# Changing a minibinder against a tetratricopeptide repeat protein

The starting design is a helical minibinder of 89 residues, set against a tetratricopeptide repeat protein from Spirochaetota, or possibly one domain of it.

Target sequence: MSHELSPQDKVKLIRKANEFFNRGEMEKAAKLFWLTDYKDGLIRMGEYLLYQEKKPFQALHYFQKANHQQKINEIIARMLWAVGELVKKTP

Starting design: QILSFEEAKELKARITRNENMTKAEVLAEIRELLKDLQKLAKKMNANDDDDDDDEEKEEIFRRIVAVLKILFALYRILKRLEEEEEEEQ

Structure prediction before any mutation:
């Protein structure tokens, strides 16, 4: 595998990834979004994992790959808040 | 010191395998991991504008995720212990 995809190959793979995503073939879509470093696709995959599958830990990896620092910080802060509230409830 | 990735992975496995922790032990672990997580979050943000050390940023991120997984495993244990206390009353 080359170190870098041609622009034409990248566009074709992104198009295919979006088709997989729209059909619900999420594992195939995720693989291609990761391979192409397609940030919008990685963010969409992260949001799917976070809100639909309720898998925030997996979602964090996609937001990190997309360099979406604001979303990472938001998720970490919400998790810290949730654990902190539990500690307060349990003396 | 802050848990390494391998130490966090072993701790999570031990917690998952052994659910006989007392409520006090669970809370003590949660408090320690919250401290670790806060330190890791500070390190991640301090390195955010440094393009030269993507390996360090990725390692810090992996450690953060590992600590969060342990915290939520401990959260489940704590919630179960609270339910058991309510049944005894």
């Amino acid at each position: 595998m080359s170190h870098e995809l041609s622009p034409q190959d990248k566009v074709k793979l992104i198009r295919k990834a979006n088709e997989f995503f729209n059909r619900g073939e999420m594992e195939k879509a995720a693989k291609l979004f990761w391979l192409t470093d397609y940030k919008d696709g990685l963010i969409r995959m992260g949001e799917y994992l976070l809100y639909q599958e309720k898998k925030p830990f997996q979602a964090l990896h996609y937001f990190q790959k997309a360099n979406h620092q604001q979303k990472i910080n938001e998720i970490i802060a919400r998790m810290l808040w949730a654990v902190g509230e539990l500690v307060k409830k349990t003396p | 010191q802050i848990l390494s990735f391998e130490e966090a992975k072993e701790l999570k496995a031990r917690i998952t395998r052994n659910e006989n922790m007392t409520k006090a032990e669970v809370l003590a672990e949660i408090r320690e991991l919250l401290k670790d997580l806060q330190k890791l979050a500070k390190k991640m943000n301090a390195n955010d504008d440094d393009d030269d050390d993507d390996e360090e940023k990725e390692e810090i991120f992996r450690r953060i995720v590992a600590v969060l997984k342990i915290l939520f495993a401990l959260y489940r244990i704590l919630k179960r212990l609270e339910e058991e206390e309510e049944e005894e009353q």

The binder's second and third helices lie against a largely helical, hydrophobic surface. From the second, L27, I30, L34 and L37 cover the target's V87, V83 and L80. From the third, F61 rests against the target's L60, H61 and Q64, while I64, L68, L71, F72, Y75 and L78 follow a strip formed by the target's F57, I76, M79, V83 and L86. The binder's E82 hydrogen-bonds to the target's T90.

All structures and binding changes here are computational predictions, not measurements. Each mutant is compared with the parent sequence, meaning the best design up to that point. Position numbers in changes refer to the binder.

## E to A at position 88

Changing E to A at position 88 leaves predicted binding about the same, and the parent sequence stays. The glutamate, at the end of the third helix, has no lasting contact with the target to lose. The mutant's placement is uncertain, so its contacts cannot be read.

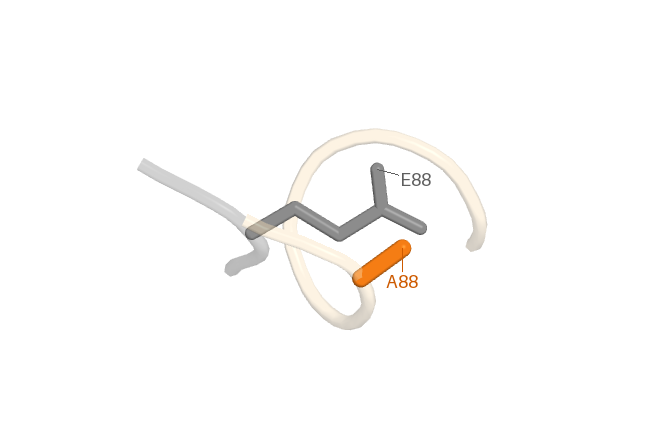
E to A at position 88, with the old side chain in gray and the new in orange; target residues, blue in these close-ups, are too distant to appear. These views use one predicted model apiece and draw its polar contacts as dashes; the text goes by what most predictions agree on, which may be fewer bonds.

## F to S at position 61

F to S at position 61 is predicted to weaken binding and is not kept. The phenylalanine ring lies across the target's L60, H61 and Q64. The mutant cannot be placed reliably, but a small, polar serine would probably leave much of that surface uncovered.

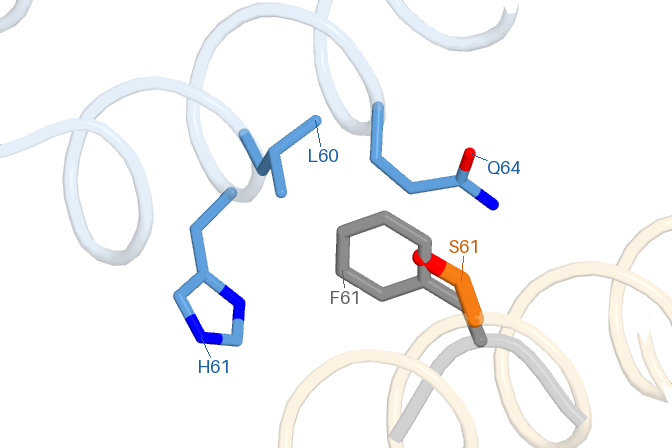
F to S at position 61, overlaid on the parent's pose beside the target's L60, H61 and Q64.

## N to T at position 45

With N changed to T at position 45, the prediction holds level, so asparagine stays. It grazes the target's Q69 and N73 from the second helix, whereas threonine grazes only N73. Such light contact seems to tolerate either small polar residue.

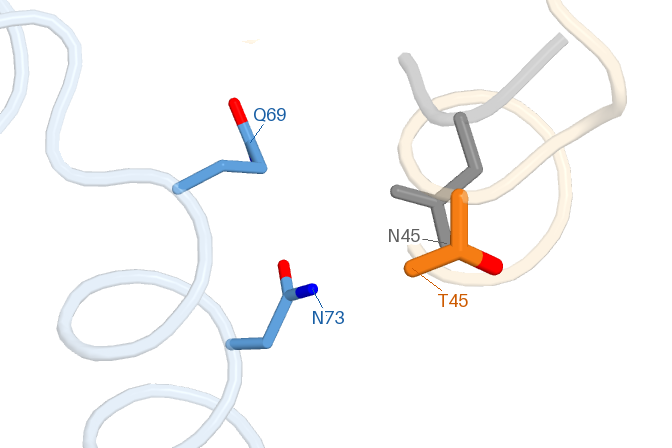
N to T at position 45, near the target's Q69 and N73.

## D to E at position 36 and R to Q at position 63

The mutant with D to E at position 36 and R to Q at position 63 comes out behind in the prediction and is dropped. Neither original residue holds a contact with the target, and the mutant's pose is uncertain, so the contacts do not explain the loss.

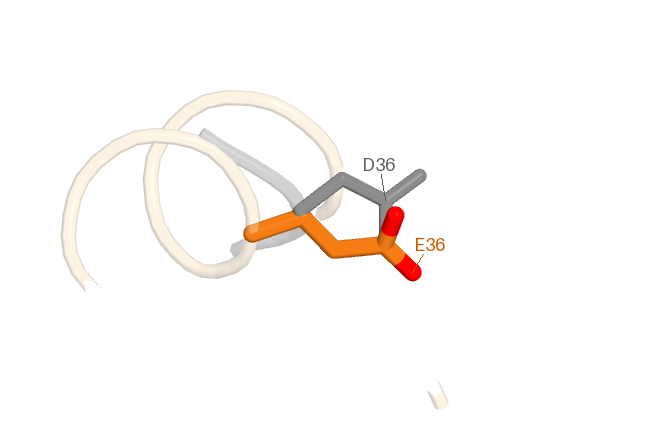
D to E at position 36, with no target residue near enough to draw.

## L to M at position 34 and E to N at position 58

Together, L to M at position 34 and E to N at position 58 make the modelled interaction much stronger. This mutant becomes the parent sequence.

In the second helix, L34 touches the target's V83, and the longer, flexible methionine reaches both V83 and L80. In the third, E58 has no regular partner, whereas the asparagine amide hydrogen-bonds to the target's Q64. The binder's Y75 also gains contact with the target's V83, and its K79 with the target's L86. Fuller hydrophobic coverage and the new hydrogen bond may both help, but their shares cannot be separated.

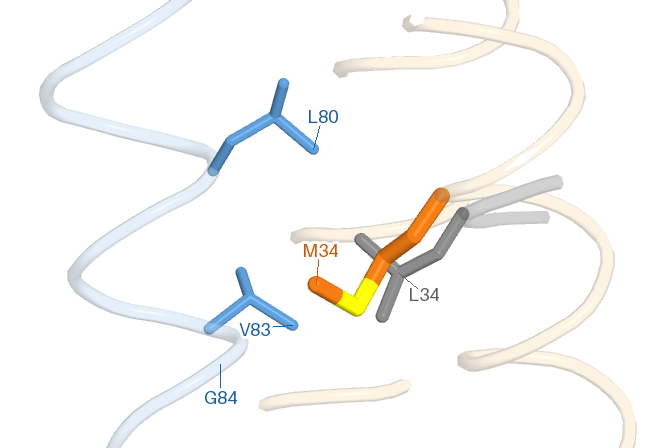
L to M at position 34, beside the target's L80, V83 and G84.

## L to E at position 27 and I to L at position 64

Combining L to E at position 27 with I to L at position 64 gives a far poorer predicted binder, and neither is kept. L27 covers the target's V87 and T90. Glutamate still touches T90 and hydrogen-bonds to it, but gives up V87. At position 64, either side chain meets the target's I76. The binder's K79 also loses the target's L86.

Putting a charge beside a hydrophobic patch is a plausible cause, though the change at position 64 may contribute. A new hydrogen bond does not guarantee a better interface.

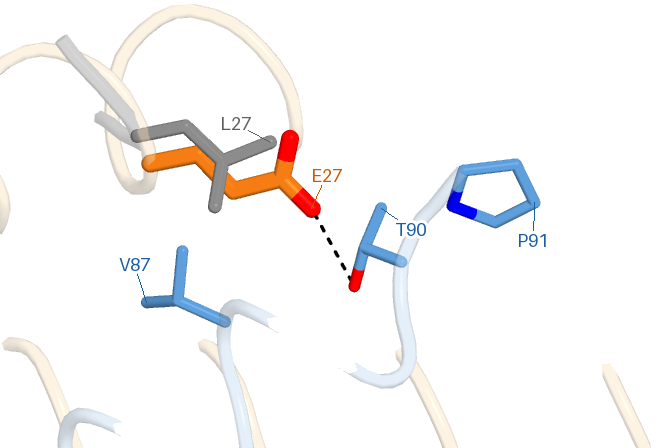
L to E at position 27, with the target's V87, T90 and P91.

## R to I at position 31

R to I at position 31 is predicted to weaken binding sharply, so arginine stays. It only brushes the target's V87 from the second helix. Isoleucine might seem a natural partner for valine, yet the mutant has no dependable pose, and the faint original contact does not account for the loss.

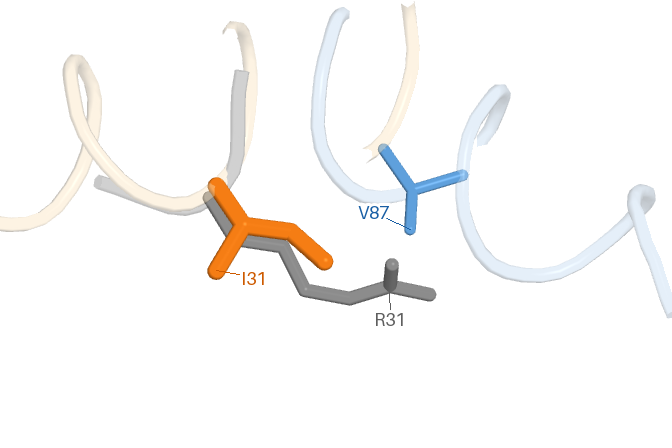
R to I at position 31, near the target's V87.

## L to Y at position 68

Changing L to Y at position 68 puts the mutant far behind in the prediction, and it is discarded. The leucine sits mid-interface against the target's F57 and M79. The new pose is uncertain, but tyrosine's larger ring and polar hydroxyl may fit badly in this hydrophobic space.

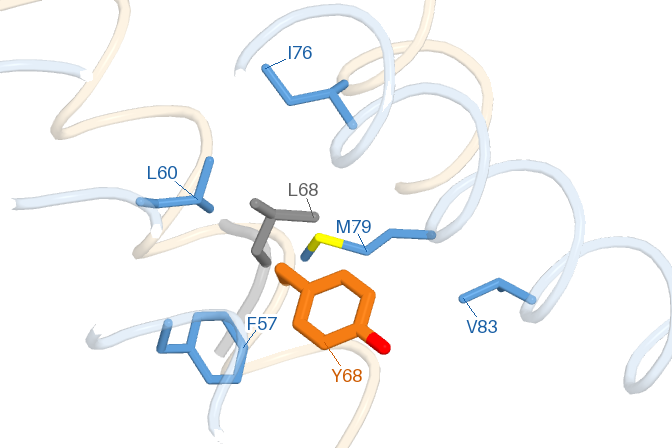
L to Y at position 68, among the target's F57, L60, I76, M79 and V83.

## R to F at position 31 and L to M at position 78

With R to F at position 31 and L to M at position 78, the modelled interaction gets much weaker, and both are dropped. In the parent sequence, R31 skims the target's V87 and L78 rests on the target's L86. The mutant cannot be placed with confidence. The earlier isoleucine result casts suspicion on position 31, but methionine is not tested alone.

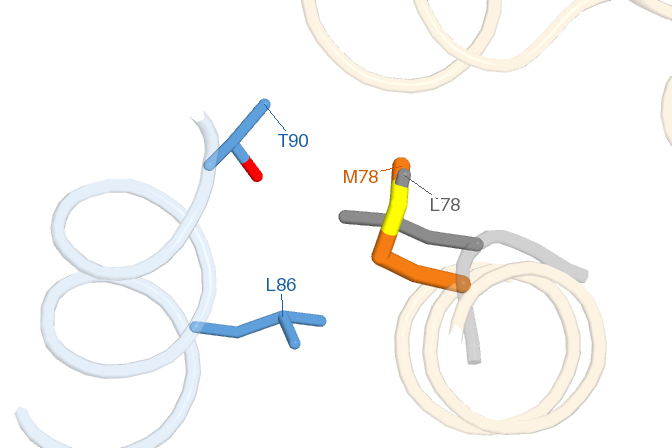
L to M at position 78, beside the target's L86 and T90.

## V to M at position 65

V to M at position 65 is predicted to strengthen binding, and the mutant becomes the parent sequence. The short valine, in the third helix, hardly reaches the target's F57 and H61. Methionine settles against both and against the target's L60. Its longer nonpolar chain probably fills space that valine leaves open.

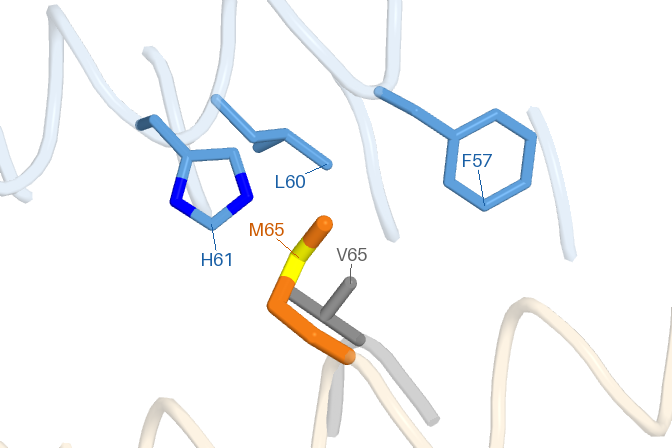
V to M at position 65, with the target's F57, L60 and H61.

## R to I at position 31, with M65 present

On the updated parent sequence, R to I at position 31 again gives a much poorer predicted binder and is rejected. Arginine's light touch on the target's V87 disappears, and isoleucine finds no lasting partner. That seems too little to explain the drop. Arginine may support the binder's own helix or surface charge, though this is conjecture.

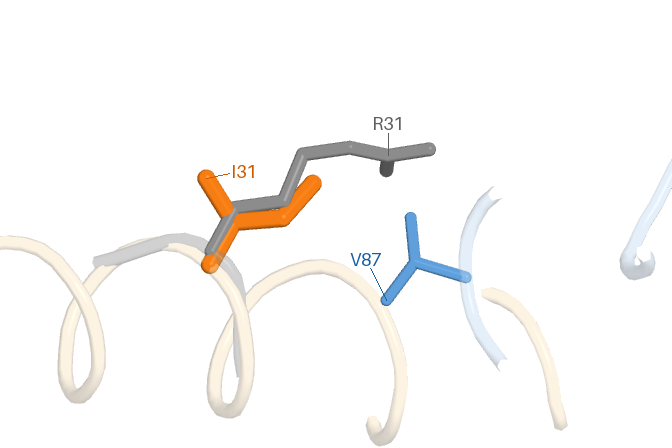
R to I at position 31, shown with the target's V87.

## M to H at position 44

The mutant with M to H at position 44 comes out ahead in the prediction and becomes the parent sequence. Methionine, late in the second helix, leans on the target's Q69. Histidine hydrogen-bonds to the target's Q64 and Q69 and lies against its I72. A ring that can donate and accept hydrogen bonds appears well suited to this polar border of the hydrophobic surface.

Elsewhere, the binder's Q38 and A41 now meet the target's L80 and I76 respectively, and its K57 hydrogen-bonds to the target's Q69. This suggests a closer fit along the helix.

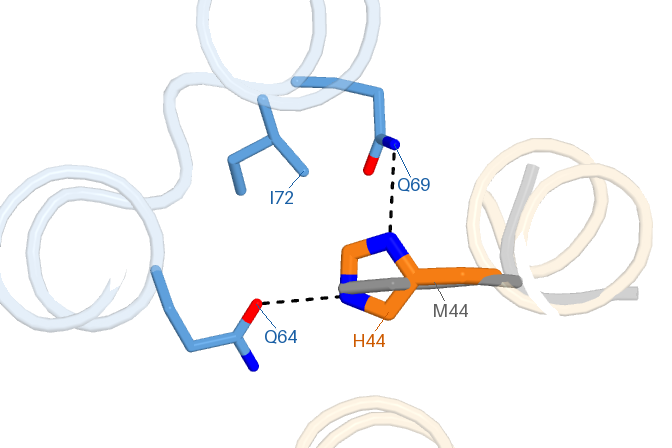
M to H at position 44, beside the target's Q64, Q69 and I72.

## F to T at position 61

F to T at position 61 greatly weakens predicted binding, so phenylalanine stays. The mutant's pose is unreliable. Like serine, threonine is probably too small and polar to replace the ring against the target's L60, H61 and Q64.

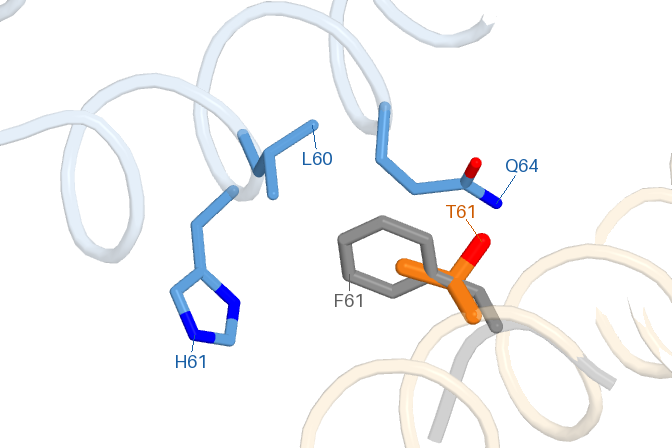
F to T at position 61, superimposed on the parent's pose with the target's L60, H61 and Q64.

## T to N at position 22

Changing T to N at position 22 makes little difference to the prediction and is not adopted. Neither residue engages the target from this loop.

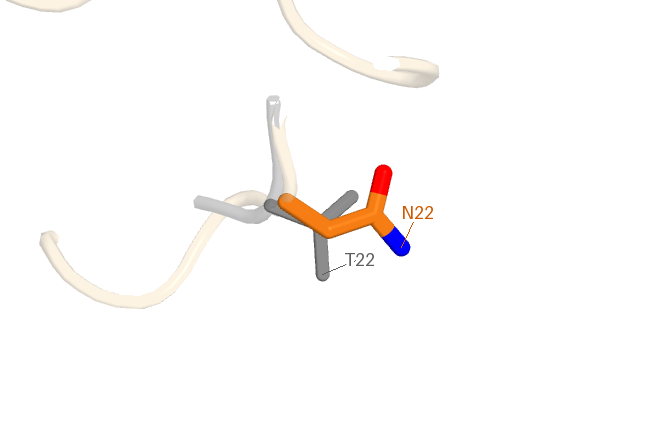
T to N at position 22, with no target residue in range.

## L to P at position 3

L to P at position 3 yields a comparable predicted binder, and leucine stays. Proline restricts the backbone, but this terminal loop position makes no sustained target contact with either residue.

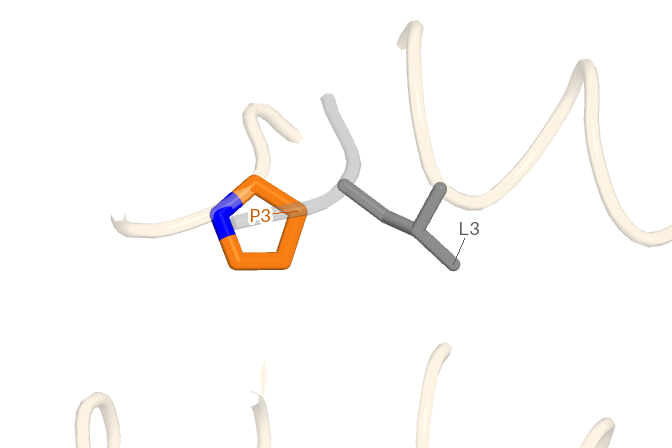
L to P at position 3, too far from the target for its residues to be drawn.

## D to N at position 49

After D to N at position 49, the modelled interaction is about as strong as before, and the parent sequence stands. The aspartate has no regular target partner. Asparagine grazes the target's N67, and the binder's D52 gains a hydrogen bond to that residue. These loop contacts may be too exposed to water to add much.

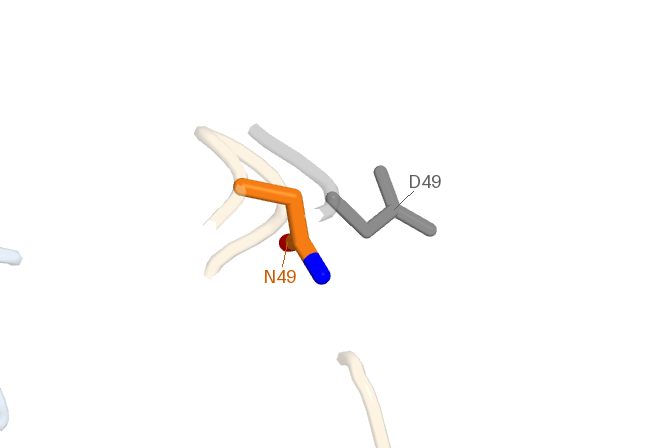
D to N at position 49, with no target residue close enough to show.

## Q to N at position 1 and E to Q at position 25

Q to N at position 1 and E to Q at position 25 together leave the prediction essentially unchanged, and neither is carried forward. Both positions, at the chain's start and in the second helix, lack persistent target contacts before and after.

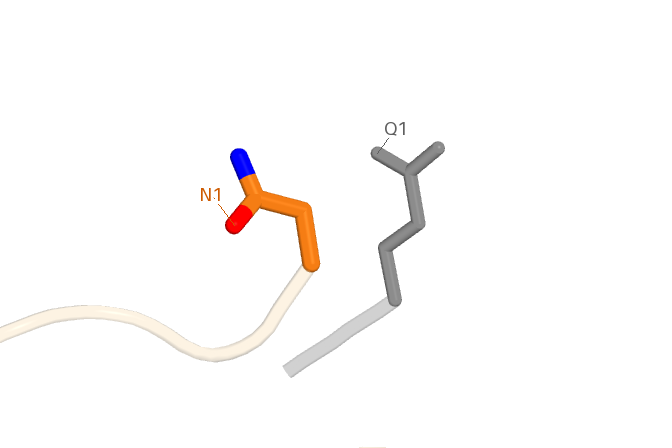
Q to N at position 1, with no target residue nearby to draw.

## D to E at position 36

By itself, D to E at position 36 ties with the parent sequence in the prediction and is not kept. Neither acidic side chain engages the target. The earlier paired loss may therefore stem from R to Q at position 63, although the parent sequence has since changed.

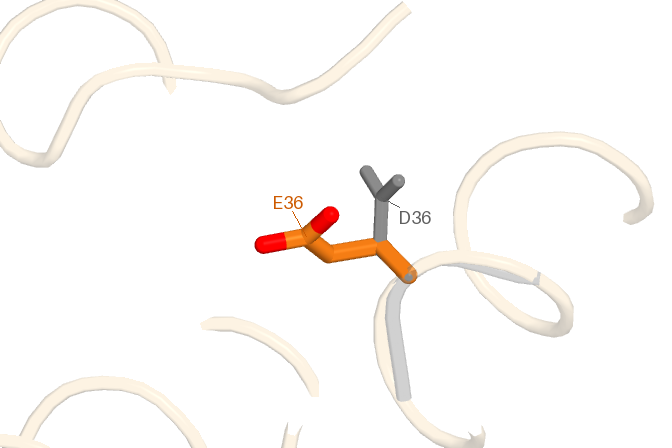
D to E at position 36, out of drawing range of the target.

## F to W at position 61 and K to E at position 79

Pairing F to W at position 61 with K to E at position 79 is predicted to weaken binding, and the parent sequence is retained. Tryptophan keeps phenylalanine's contacts with the target's L60, H61 and Q64, reaches I72 and hydrogen-bonds to H61. However, the binder's H44 loses the target's I72, and its N58 loses the bond to the target's Q64. The binder's K57 switches its hydrogen bond from the target's Q69 to N67.

At position 79, lysine lies along the target's L86, which glutamate only skims. The bulkier ring may displace its neighbours, but the shorter, oppositely charged glutamate could also be responsible.

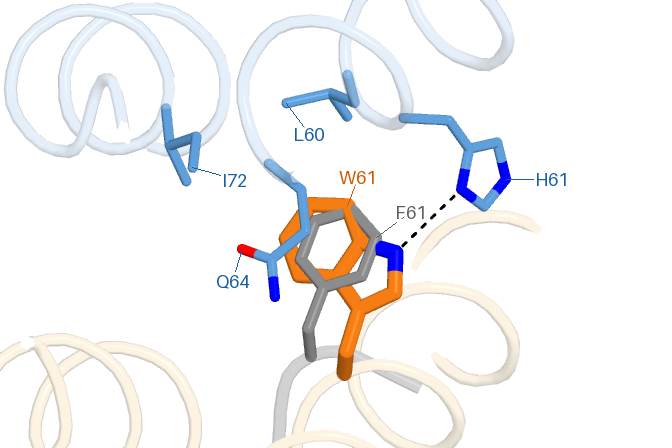
F to W at position 61, with the target's L60, H61, Q64 and I72.

## The final design

The best design carries L to M at position 34, M to H at position 44, E to N at position 58 and V to M at position 65. It is a far better predicted binder than the start, with a confidently modelled interface.

Final sequence: QILSFEEAKELKARITRNENMTKAEVLAEIRELMKDLQKLAKKHNANDDDDDDDEEKNEIFRRIMAVLKILFALYRILKRLEEEEEEEQ

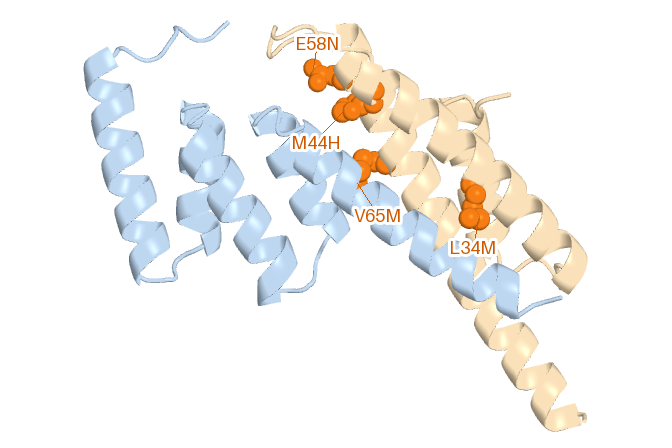
The final complex, with the target in pale blue, the binder in pale orange and side chains that differ from the start as orange spheres.

## What this target wants from a binder

The predictions favor continuous hydrophobic coverage of the target's F57, L60, I76, M79, L80, V83, L86 and V87. On the binder, this comes from aliphatic side chains at positions 27, 34, 37, 64, 65, 68, 71 and 78, and aromatic rings at 61, 72 and 75. Methionine's reach helps at position 65 and possibly at 34.

At the polar border, they favor hydrogen-bonding side chains facing the target's Q64 and Q69, most clearly histidine at position 44, accompanied by N58 and K57. Changes tried near the binder's termini and in its loops make little difference.

The predictions argue against small polar residues at position 61, tyrosine at 68 and hydrophobic replacements for R31. Glutamate at 27 or 79, glutamine at 63 and tryptophan at 61 are also suspect, though each is seen only alongside another change.